How can a small helical protein grip a surface where greasy side chains sit beside charges and exposed backbone? Covering the nonpolar parts is favorable, but any polar group that loses its water needs a new partner. That was the problem posed by this site on a glutaredoxin family protein from a Chloroflexota bacterium, and the candidate was a 65-residue minibinder.

Target sequence: MIRVRLMARPDCGLCDEALGALRRLSRRTSLDIERVDVTRDPDLLGRYLVRVPVLVVGGAELDAAGIDDAAIGRWLDEVAG

Starting binder: SLEELKEELKELLRDYMKFVRKNERKRKNGEMSKKDRKEYIEGKKEYAKLVEELEKKIEEEEAKQ

In silico complex, binder last:
């Protein structure tokens, strides 16, 4: 099982797309998906506001704006190993 | 000065949020072409780079305090 956090904000279509991609991937890979609202934490806001959506697994980050399911899946395979 | 850099960051973030709102409105209304979407994603990356660079300058200036 891979624990992935989606750094996101409200009213973010690209964030919604990334969440959808993760949910589709979870049908074939065991994922624990947590959507994190960066606007609720000043440290997260400063780090992620202009970067969302960002996927985080452990210490690895992926800028996920506009990337497709296959690219996310490949990245998850790389960082979960 | 530190104050000038912080004001510049506030202006940059305001511009960023305007940019996002305009593009999200287009997306929700079904008015975003393939070109618009590419420009939106590329523009987001440019804003992130500018913010990172400006935040580094602010950190350097704060370290002088």
């Amino acid at each position: 099982m891979i624990r992935v956090r989606l750094m996101a904000r409200p009213d973010c279509g690209l964030c919604d797309e990334a969440l959808g991609a993760l949910r589709r991937l979870s049908r074939r890979t065991s994922l624990d998906i947590e959507r994190v609202d960066v606007t609720r934490d000043p440290d997260l806001l400063g780090r992620y506001l202009v970067r969302v959506p960002v996927l985080v697994v452990g210490g690895a980050e992926l800028d996920a704006a506009g990337i497709d399911d296959a690219a996310i899946g490949r990245w998850l395979d790389e960082v979960a190993g | 000065s530190l104050e000038e850099l912080k004001e510049e960051l506030k202006e940059l973030l305001r511009d960023y949020m305007k940019f996002v709102r305009k593009n999200e409105r287009k997306r929700k209304n079904g008015e975003m072409s393939k070109k618009d979407r590419k420009e939106y994603i590329e523009g987001k990356k440019e804003y992130a780079k500018l913010v990172e660079e400006l935040e580094k300058k602010i950190e350097e200036e704060e370290a002088k305090q």

All structures and binding effects described here were computed, and would need confirming by experiment.

The target offered nonpolar carbon at Leu14, Leu49, Val50 and Ala65, charges at Arg9, Asp11 and Glu17, and accessible backbone at Gly13 and around Val52. The binder met it with Tyr16, Glu24 and Arg27 from its first helix, and Arg37, Tyr40, Ile41, Lys44 and Val51 from its second. Each mutant was built on, and compared with, the baseline, meaning the best design up to that point. Mutations were always made in the binder.

The first mutant had arginine in place of Glu24 and glutamate in place of Lys44, and was predicted to bind far worse. Glu24 had rested against the target's Cys12 and hydrogen-bonded to the Gly13 backbone, while Lys44 had lain on Leu14 and bonded to the backbone of Val50 and Val52. Reversing both charges could have spoiled these pairings, but no reliable pose emerged to show how.

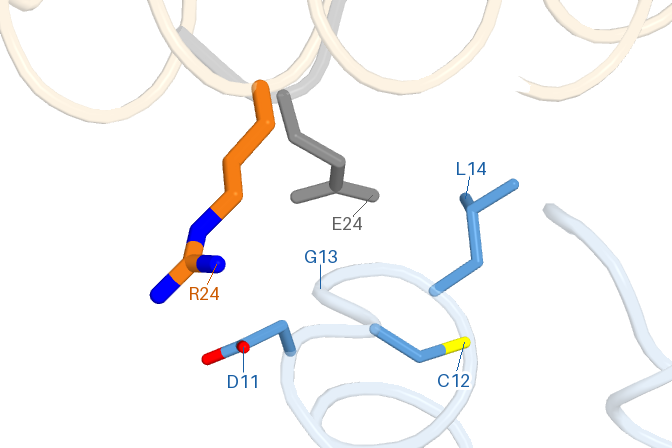
Arginine in place of Glu24, laid onto the earlier pose near target Asp11, Cys12, Gly13 and Leu14, with the old side chain gray, the new one orange and target residues blue. These views use one predicted model apiece and draw its polar contacts as dashes; the discussion ignores those that don't recur across predictions.

Isoleucine in place of Tyr16, with arginine in place of Tyr40, was expected to hurt badly. These tyrosines had covered the target's Val50 and Leu14, respectively. The mutant could not be placed with confidence, so the loss of two broad rings over nonpolar surface was only a plausible explanation.

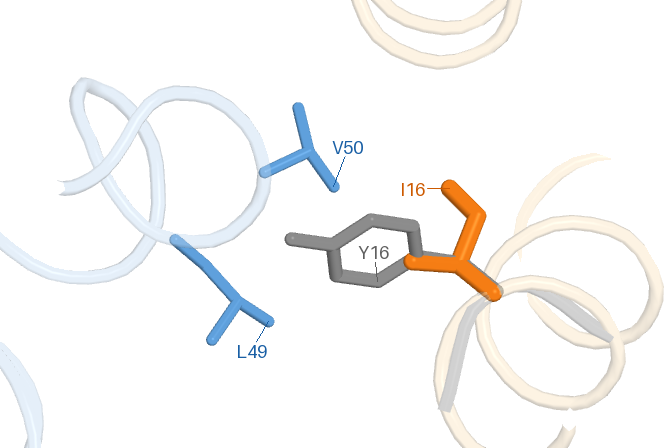
Isoleucine in place of Tyr16, laid onto the earlier pose beside target Leu49 and Val50.

Aspartate in place of Glu24 and valine in place of Ala48 were together predicted to be neutral. The shorter acid kept the hydrogen bond to the target's Gly13 but gave up packing against Cys12. Valine pressed on the target's Val50 and Arg51, where alanine had only grazed Val50, and the binder's Tyr16 and Lys44 gained backbone bonds. Gains and losses may have cancelled, and the baseline stood.

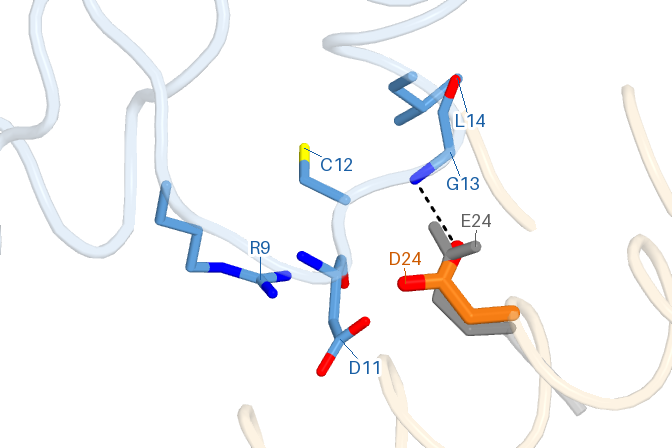
Aspartate in place of Glu24, with target Arg9, Asp11, Cys12, Gly13 and Leu14.

A mutant with isoleucine in place of Leu13 and serine in place of Val51 was predicted to bind worse. Position 13 still only brushed the target's Leu49 and Val50, and serine still met Val50. A small hydroxyl-bearing side chain is a poorer partner for a hydrocarbon, although the contacts themselves did little to explain the decline.

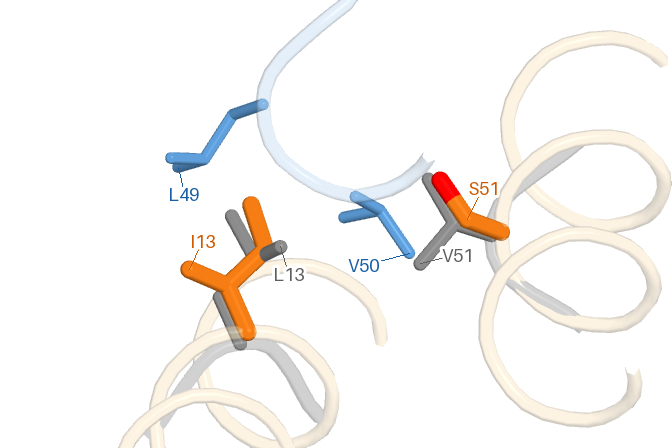
Isoleucine in place of Leu13 and serine in place of Val51, near target Leu49 and Val50.

Phenylalanine in place of Glu24, paired with serine in place of Arg37, was predicted to be strongly deleterious. No dependable pose was found. Phenylalanine cannot reproduce the acid's hydrogen bond to the target's Gly13, and serine cannot form the salt bridge that Arg37 had made with Glu17, so either mutation could have been responsible.

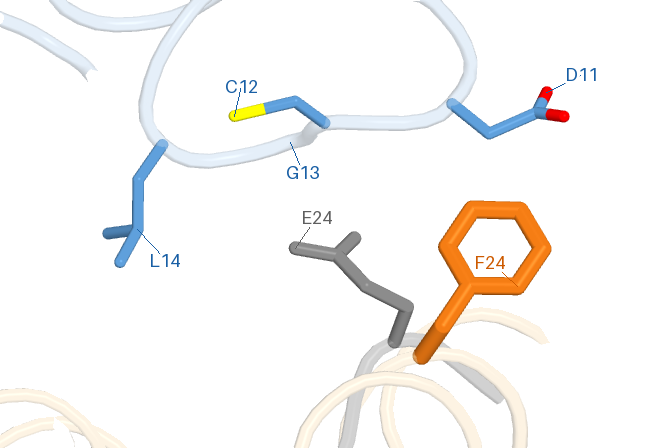
Phenylalanine in place of Glu24, laid onto the earlier pose by target Asp11, Cys12, Gly13 and Leu14.

With tryptophan in place of Leu13 and phenylalanine in place of Lys44, predicted binding fell sharply. Leu13 had hardly reached the target, whereas Lys44 had extended past the target's Leu14 to its backbone. Two rigid rings may have been hard to accommodate, though the placement was too uncertain to tell.

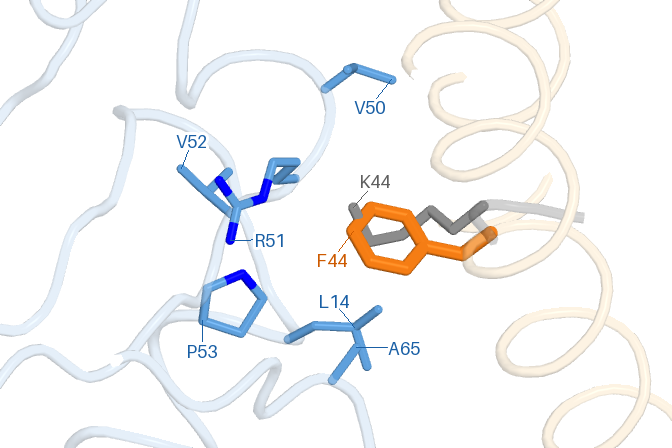
Phenylalanine in place of Lys44, with target Leu14, Val50, Arg51, Val52, Pro53 and Ala65.

The combination of glutamate in place of Lys35 and histidine in place of Arg37 was expected to hurt. Position 35 made no lasting contact in either form. Histidine, shorter than arginine and usually uncharged, lost the salt bridge and only skimmed the target's Leu14, Glu17 and Gly66. That loss probably outweighed new packing by the binder's Ile41 and Lys44 on the target's Ala65.

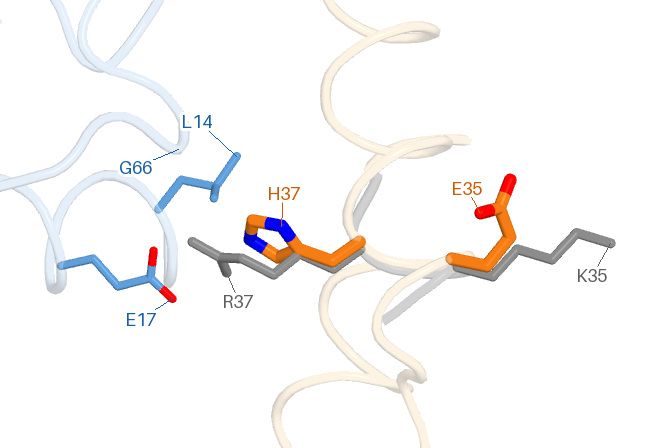
Histidine in place of Arg37 and glutamate in place of Lys35, with target Leu14, Glu17 and Gly66.

Arginine in place of Leu13 and methionine in place of Glu24 gave a mutant predicted to bind much worse. It had no trustworthy pose. Methionine has roughly glutamate's reach but is a poor hydrogen-bond partner for the target's Gly13 backbone, and arginine put a charge near the nonpolar Leu49 and Val50. Both were possible liabilities.

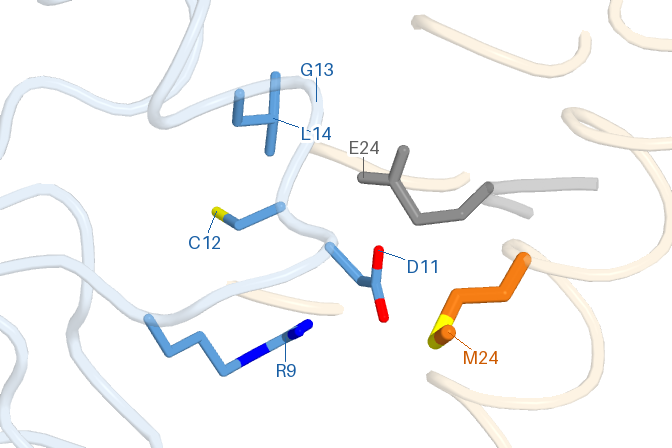
Methionine in place of Glu24, with target Arg9, Asp11, Cys12, Gly13 and Leu14.

Histidine in place of Tyr40, along with isoleucine in place of Val51, was predicted to be deleterious. The new residues kept their predecessors' partners, the target's Leu14 and Val50, but the binder's Lys44 no longer packed on Leu14. A smaller, more polar ring and this lost contact may have left that leucine less well covered.

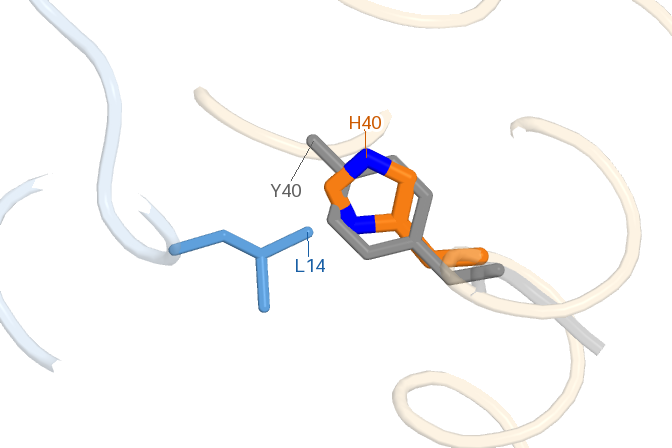
Histidine in place of Tyr40, beside target Leu14.

Lysine in place of Arg37 and lysine in place of Glu42 were together predicted to be beneficial. Lys37 preserved the salt bridge with the target's Glu17, position 42 stayed out of steady contact, and the binder's Ile41 gained packing on the target's Ala65. A slightly altered fit or the added positive charge might have accounted for the gain. Both mutations entered the baseline.

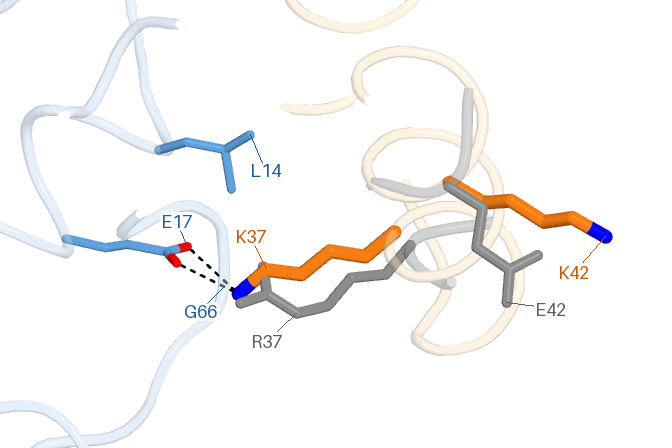
Lysine in place of both Arg37 and Glu42, with target Leu14, Glu17 and Gly66.

A mutant carrying phenylalanine in place of Tyr16 and tyrosine in place of Lys44 was predicted to bind far worse. In the updated baseline, Tyr16 lay against the target's Leu49 and Val50, and Lys44 crossed Leu14 to bond with the Val52 backbone. The mutant's pose was unresolved. Crowding by another ring at 44 was one possibility, but the missing hydroxyl at 16 could also have mattered.

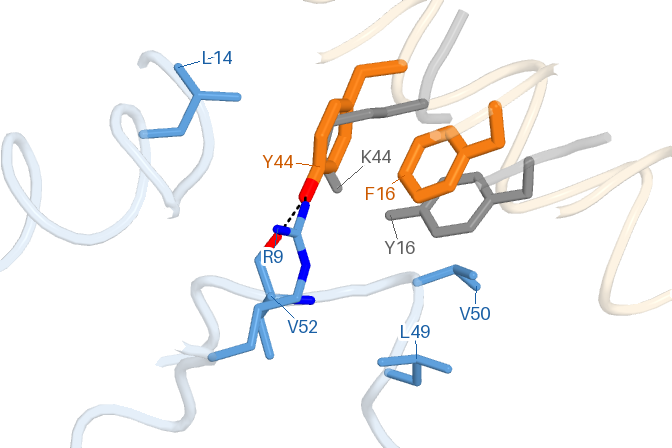
Tyrosine in place of Lys44 and phenylalanine in place of Tyr16, with target Arg9, Leu14, Leu49, Val50 and Val52.

Leucine in place of Lys44, with alanine in place of Glu59, was expected to hurt. Leucine gave up the bond to the target's Val52 and made only glancing contact with Leu14 and Val50, while position 59 stayed away from the interface. The binder's Tyr16 gained a bond to the target's Leu49 backbone and Ala48 settled onto Val50, apparently without making up the difference.

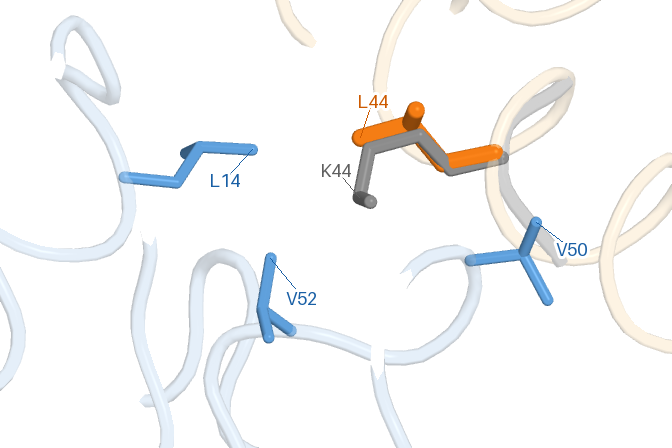
Leucine in place of Lys44, near target Leu14, Val50 and Val52.

Histidine in place of Tyr40 and arginine in place of Lys44 were predicted to be highly deleterious as a pair. Arginine retained the hydrogen bond to the target's Val52 but lost the packing on Leu14, which histidine still touched. Keeping the charge and the backbone bond was therefore not enough in this mutant. As with the earlier histidine at 40, thinner coverage of Leu14 may have contributed.

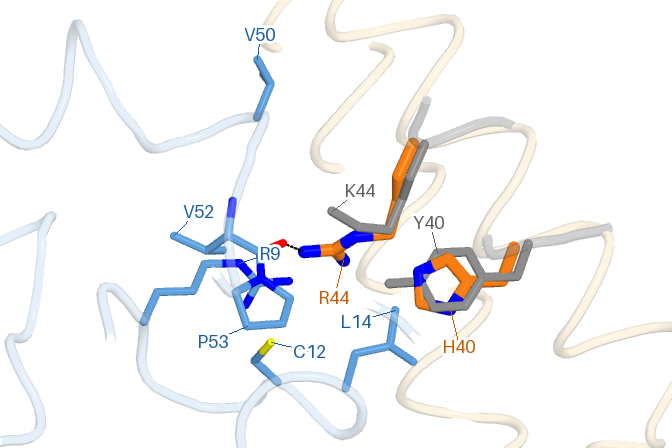
Arginine in place of Lys44 and histidine in place of Tyr40, with target Arg9, Cys12, Leu14, Val50, Val52 and Pro53.

Arginine in place of Tyr16, combined with aspartate in place of Glu24, was expected to hurt severely. Arg16 kept contact with the target's Val50 but not Leu49, and Asp24 traded Cys12 and Gly13 for a salt bridge to Arg9. The binder's Arg27 left Gly13 and came close to that same positive Arg9, while Ile41 and Val51 lost packing. Such scattered changes suggested a shifted pose that one new salt bridge could not pay for.

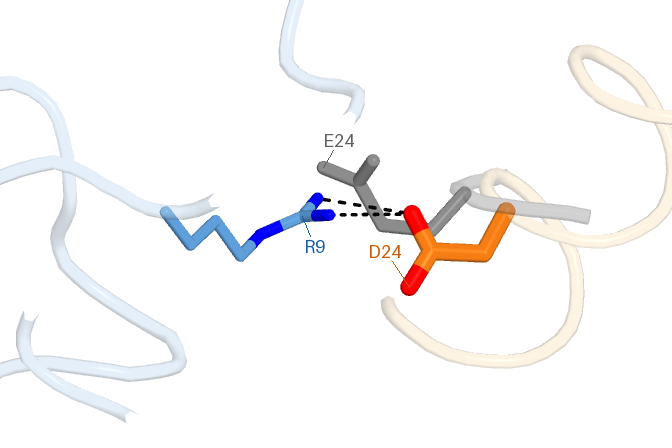
Aspartate in place of Glu24 near target Arg9, with the old binder laid onto the new pose.

Aspartate in place of Glu24, this time with methionine in place of Arg27, was predicted to bind better. Asp24 formed the salt bridge to the target's Arg9 while keeping both Cys12 and the Gly13 hydrogen bond. Arg27 had packed only on Gly13, but methionine's flexible, uncharged chain spread across Gly13, Leu14 and Glu17. The binder's Val20 also met Arg9, although Lys28 lost a salt bridge to the target's Asp11. Aspartate had brought no gain with its earlier partners, so its value seemed to depend on its surroundings. Both mutations were carried forward.

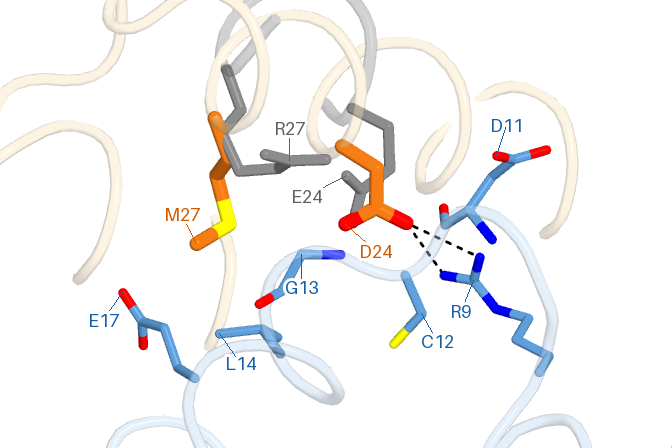
Aspartate in place of Glu24 and methionine in place of Arg27, with target Arg9, Asp11, Cys12, Gly13, Leu14 and Glu17.

The mutant with arginine in place of Met27 and threonine in place of Lys44 was predicted to bind much worse. Arginine gained a salt bridge to the target's Glu17 but no longer covered Leu14. Threonine scarcely reached Leu14 or Val50, and lost lysine's bonds to the backbone from Val50 to Val52. Both positions had thus withdrawn from Leu14, which may have cost more than the added charge pairing returned.

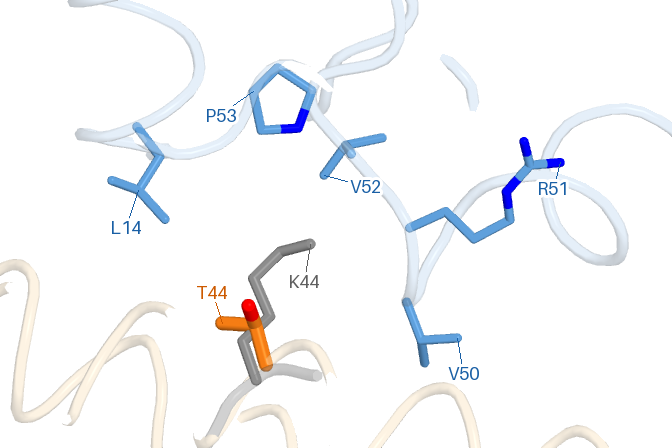
Threonine in place of Lys44, with target Leu14, Val50, Arg51, Val52 and Pro53.

Tyrosine in place of Lys37 and valine in place of Lys44 were expected to help. Tyrosine exchanged the salt bridge for a hydrogen bond to the target's Glu17 and packed against both Glu17 and Leu14. Valine lost the backbone bonds and touched Leu14, Val50 and Val52 only lightly, while the binder's Ile41 gained contact with the target's Gly66. The ring may have supplied the coverage that position 44 surrendered, and valine may have spared the cost of burying a charge, but neither was tested alone. This mutant became the baseline.

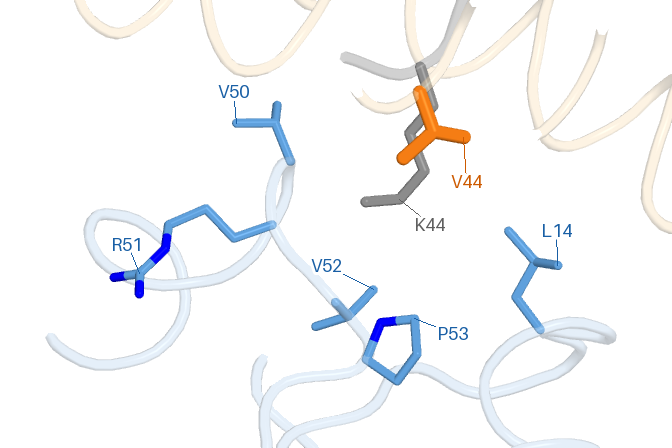
Valine in place of Lys44, with target Leu14, Val50, Arg51, Val52 and Pro53.

Valine in place of Tyr16, with phenylalanine in place of Val51, was predicted to be deleterious. Both new residues met the target's Val50, but valine lost tyrosine's packing and backbone hydrogen bond at Leu49, and the binder's Ala48 came away from Val50. The larger side chain at 51 apparently could not replace what was lost.

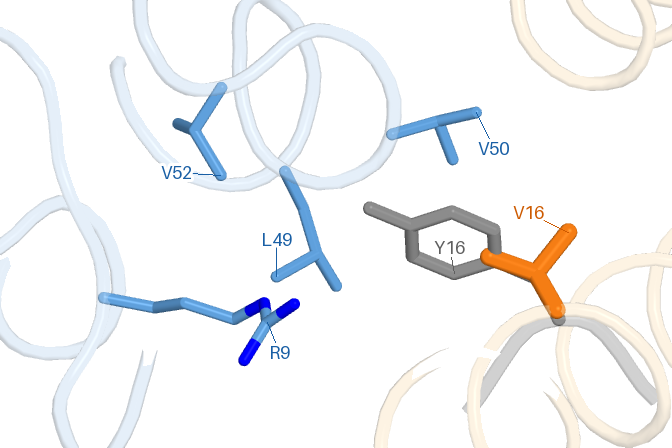
Valine in place of Tyr16, with target Arg9, Leu49, Val50 and Val52.

The best design overall therefore carried Asp24, Met27, Tyr37, Lys42 and Val44. It was predicted to bind far better than the starting binder, and its interface was modelled with confidence.

Final binder: SLEELKEELKELLRDYMKFVRKNDRKMKNGEMSKKDYKEYIKGVKEYAKLVEELEKKIEEEEAKQ

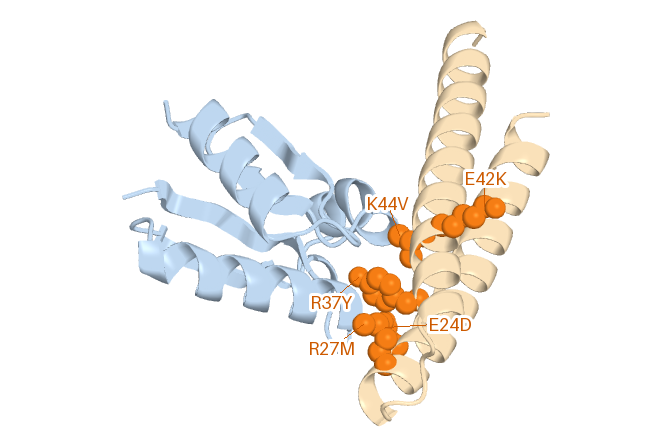
The whole final complex, with the target pale blue, the binder pale orange and side chains that differ from the start as orange spheres.

For this target, the predictions favored close coverage of two nonpolar patches, with polar partners at their edges. The target's Leu14 was best surrounded by a flexible nonpolar chain at binder position 27, tyrosines at 37 and 40, and isoleucine at 41, which also reached Ala65 and Gly66. Tyr37 served Glu17 as well, with a hydrogen bond where a positive residue had once formed a salt bridge. At the target's Leu49 and Val50, the preferred arrangement was a tyrosine at 16 that could both pack and bond to backbone, supported by Met17, Ala48 and Val51. Position 24 called for an acid, with aspartate beside Met27 engaging the target's Arg9, Cys12 and Gly13 at once. Position 44 suited lysine or, in the company of Tyr37, a small valine.

The predictions disfavored mutants that removed the acid at 24, replaced the tyrosine at 16 or 40, put a ring at 44, left Glu17 without a partner, or brought a positive charge up against the target's Arg9. Because the mutations came in pairs, these preferences are inferences about combinations more than verdicts on single residues.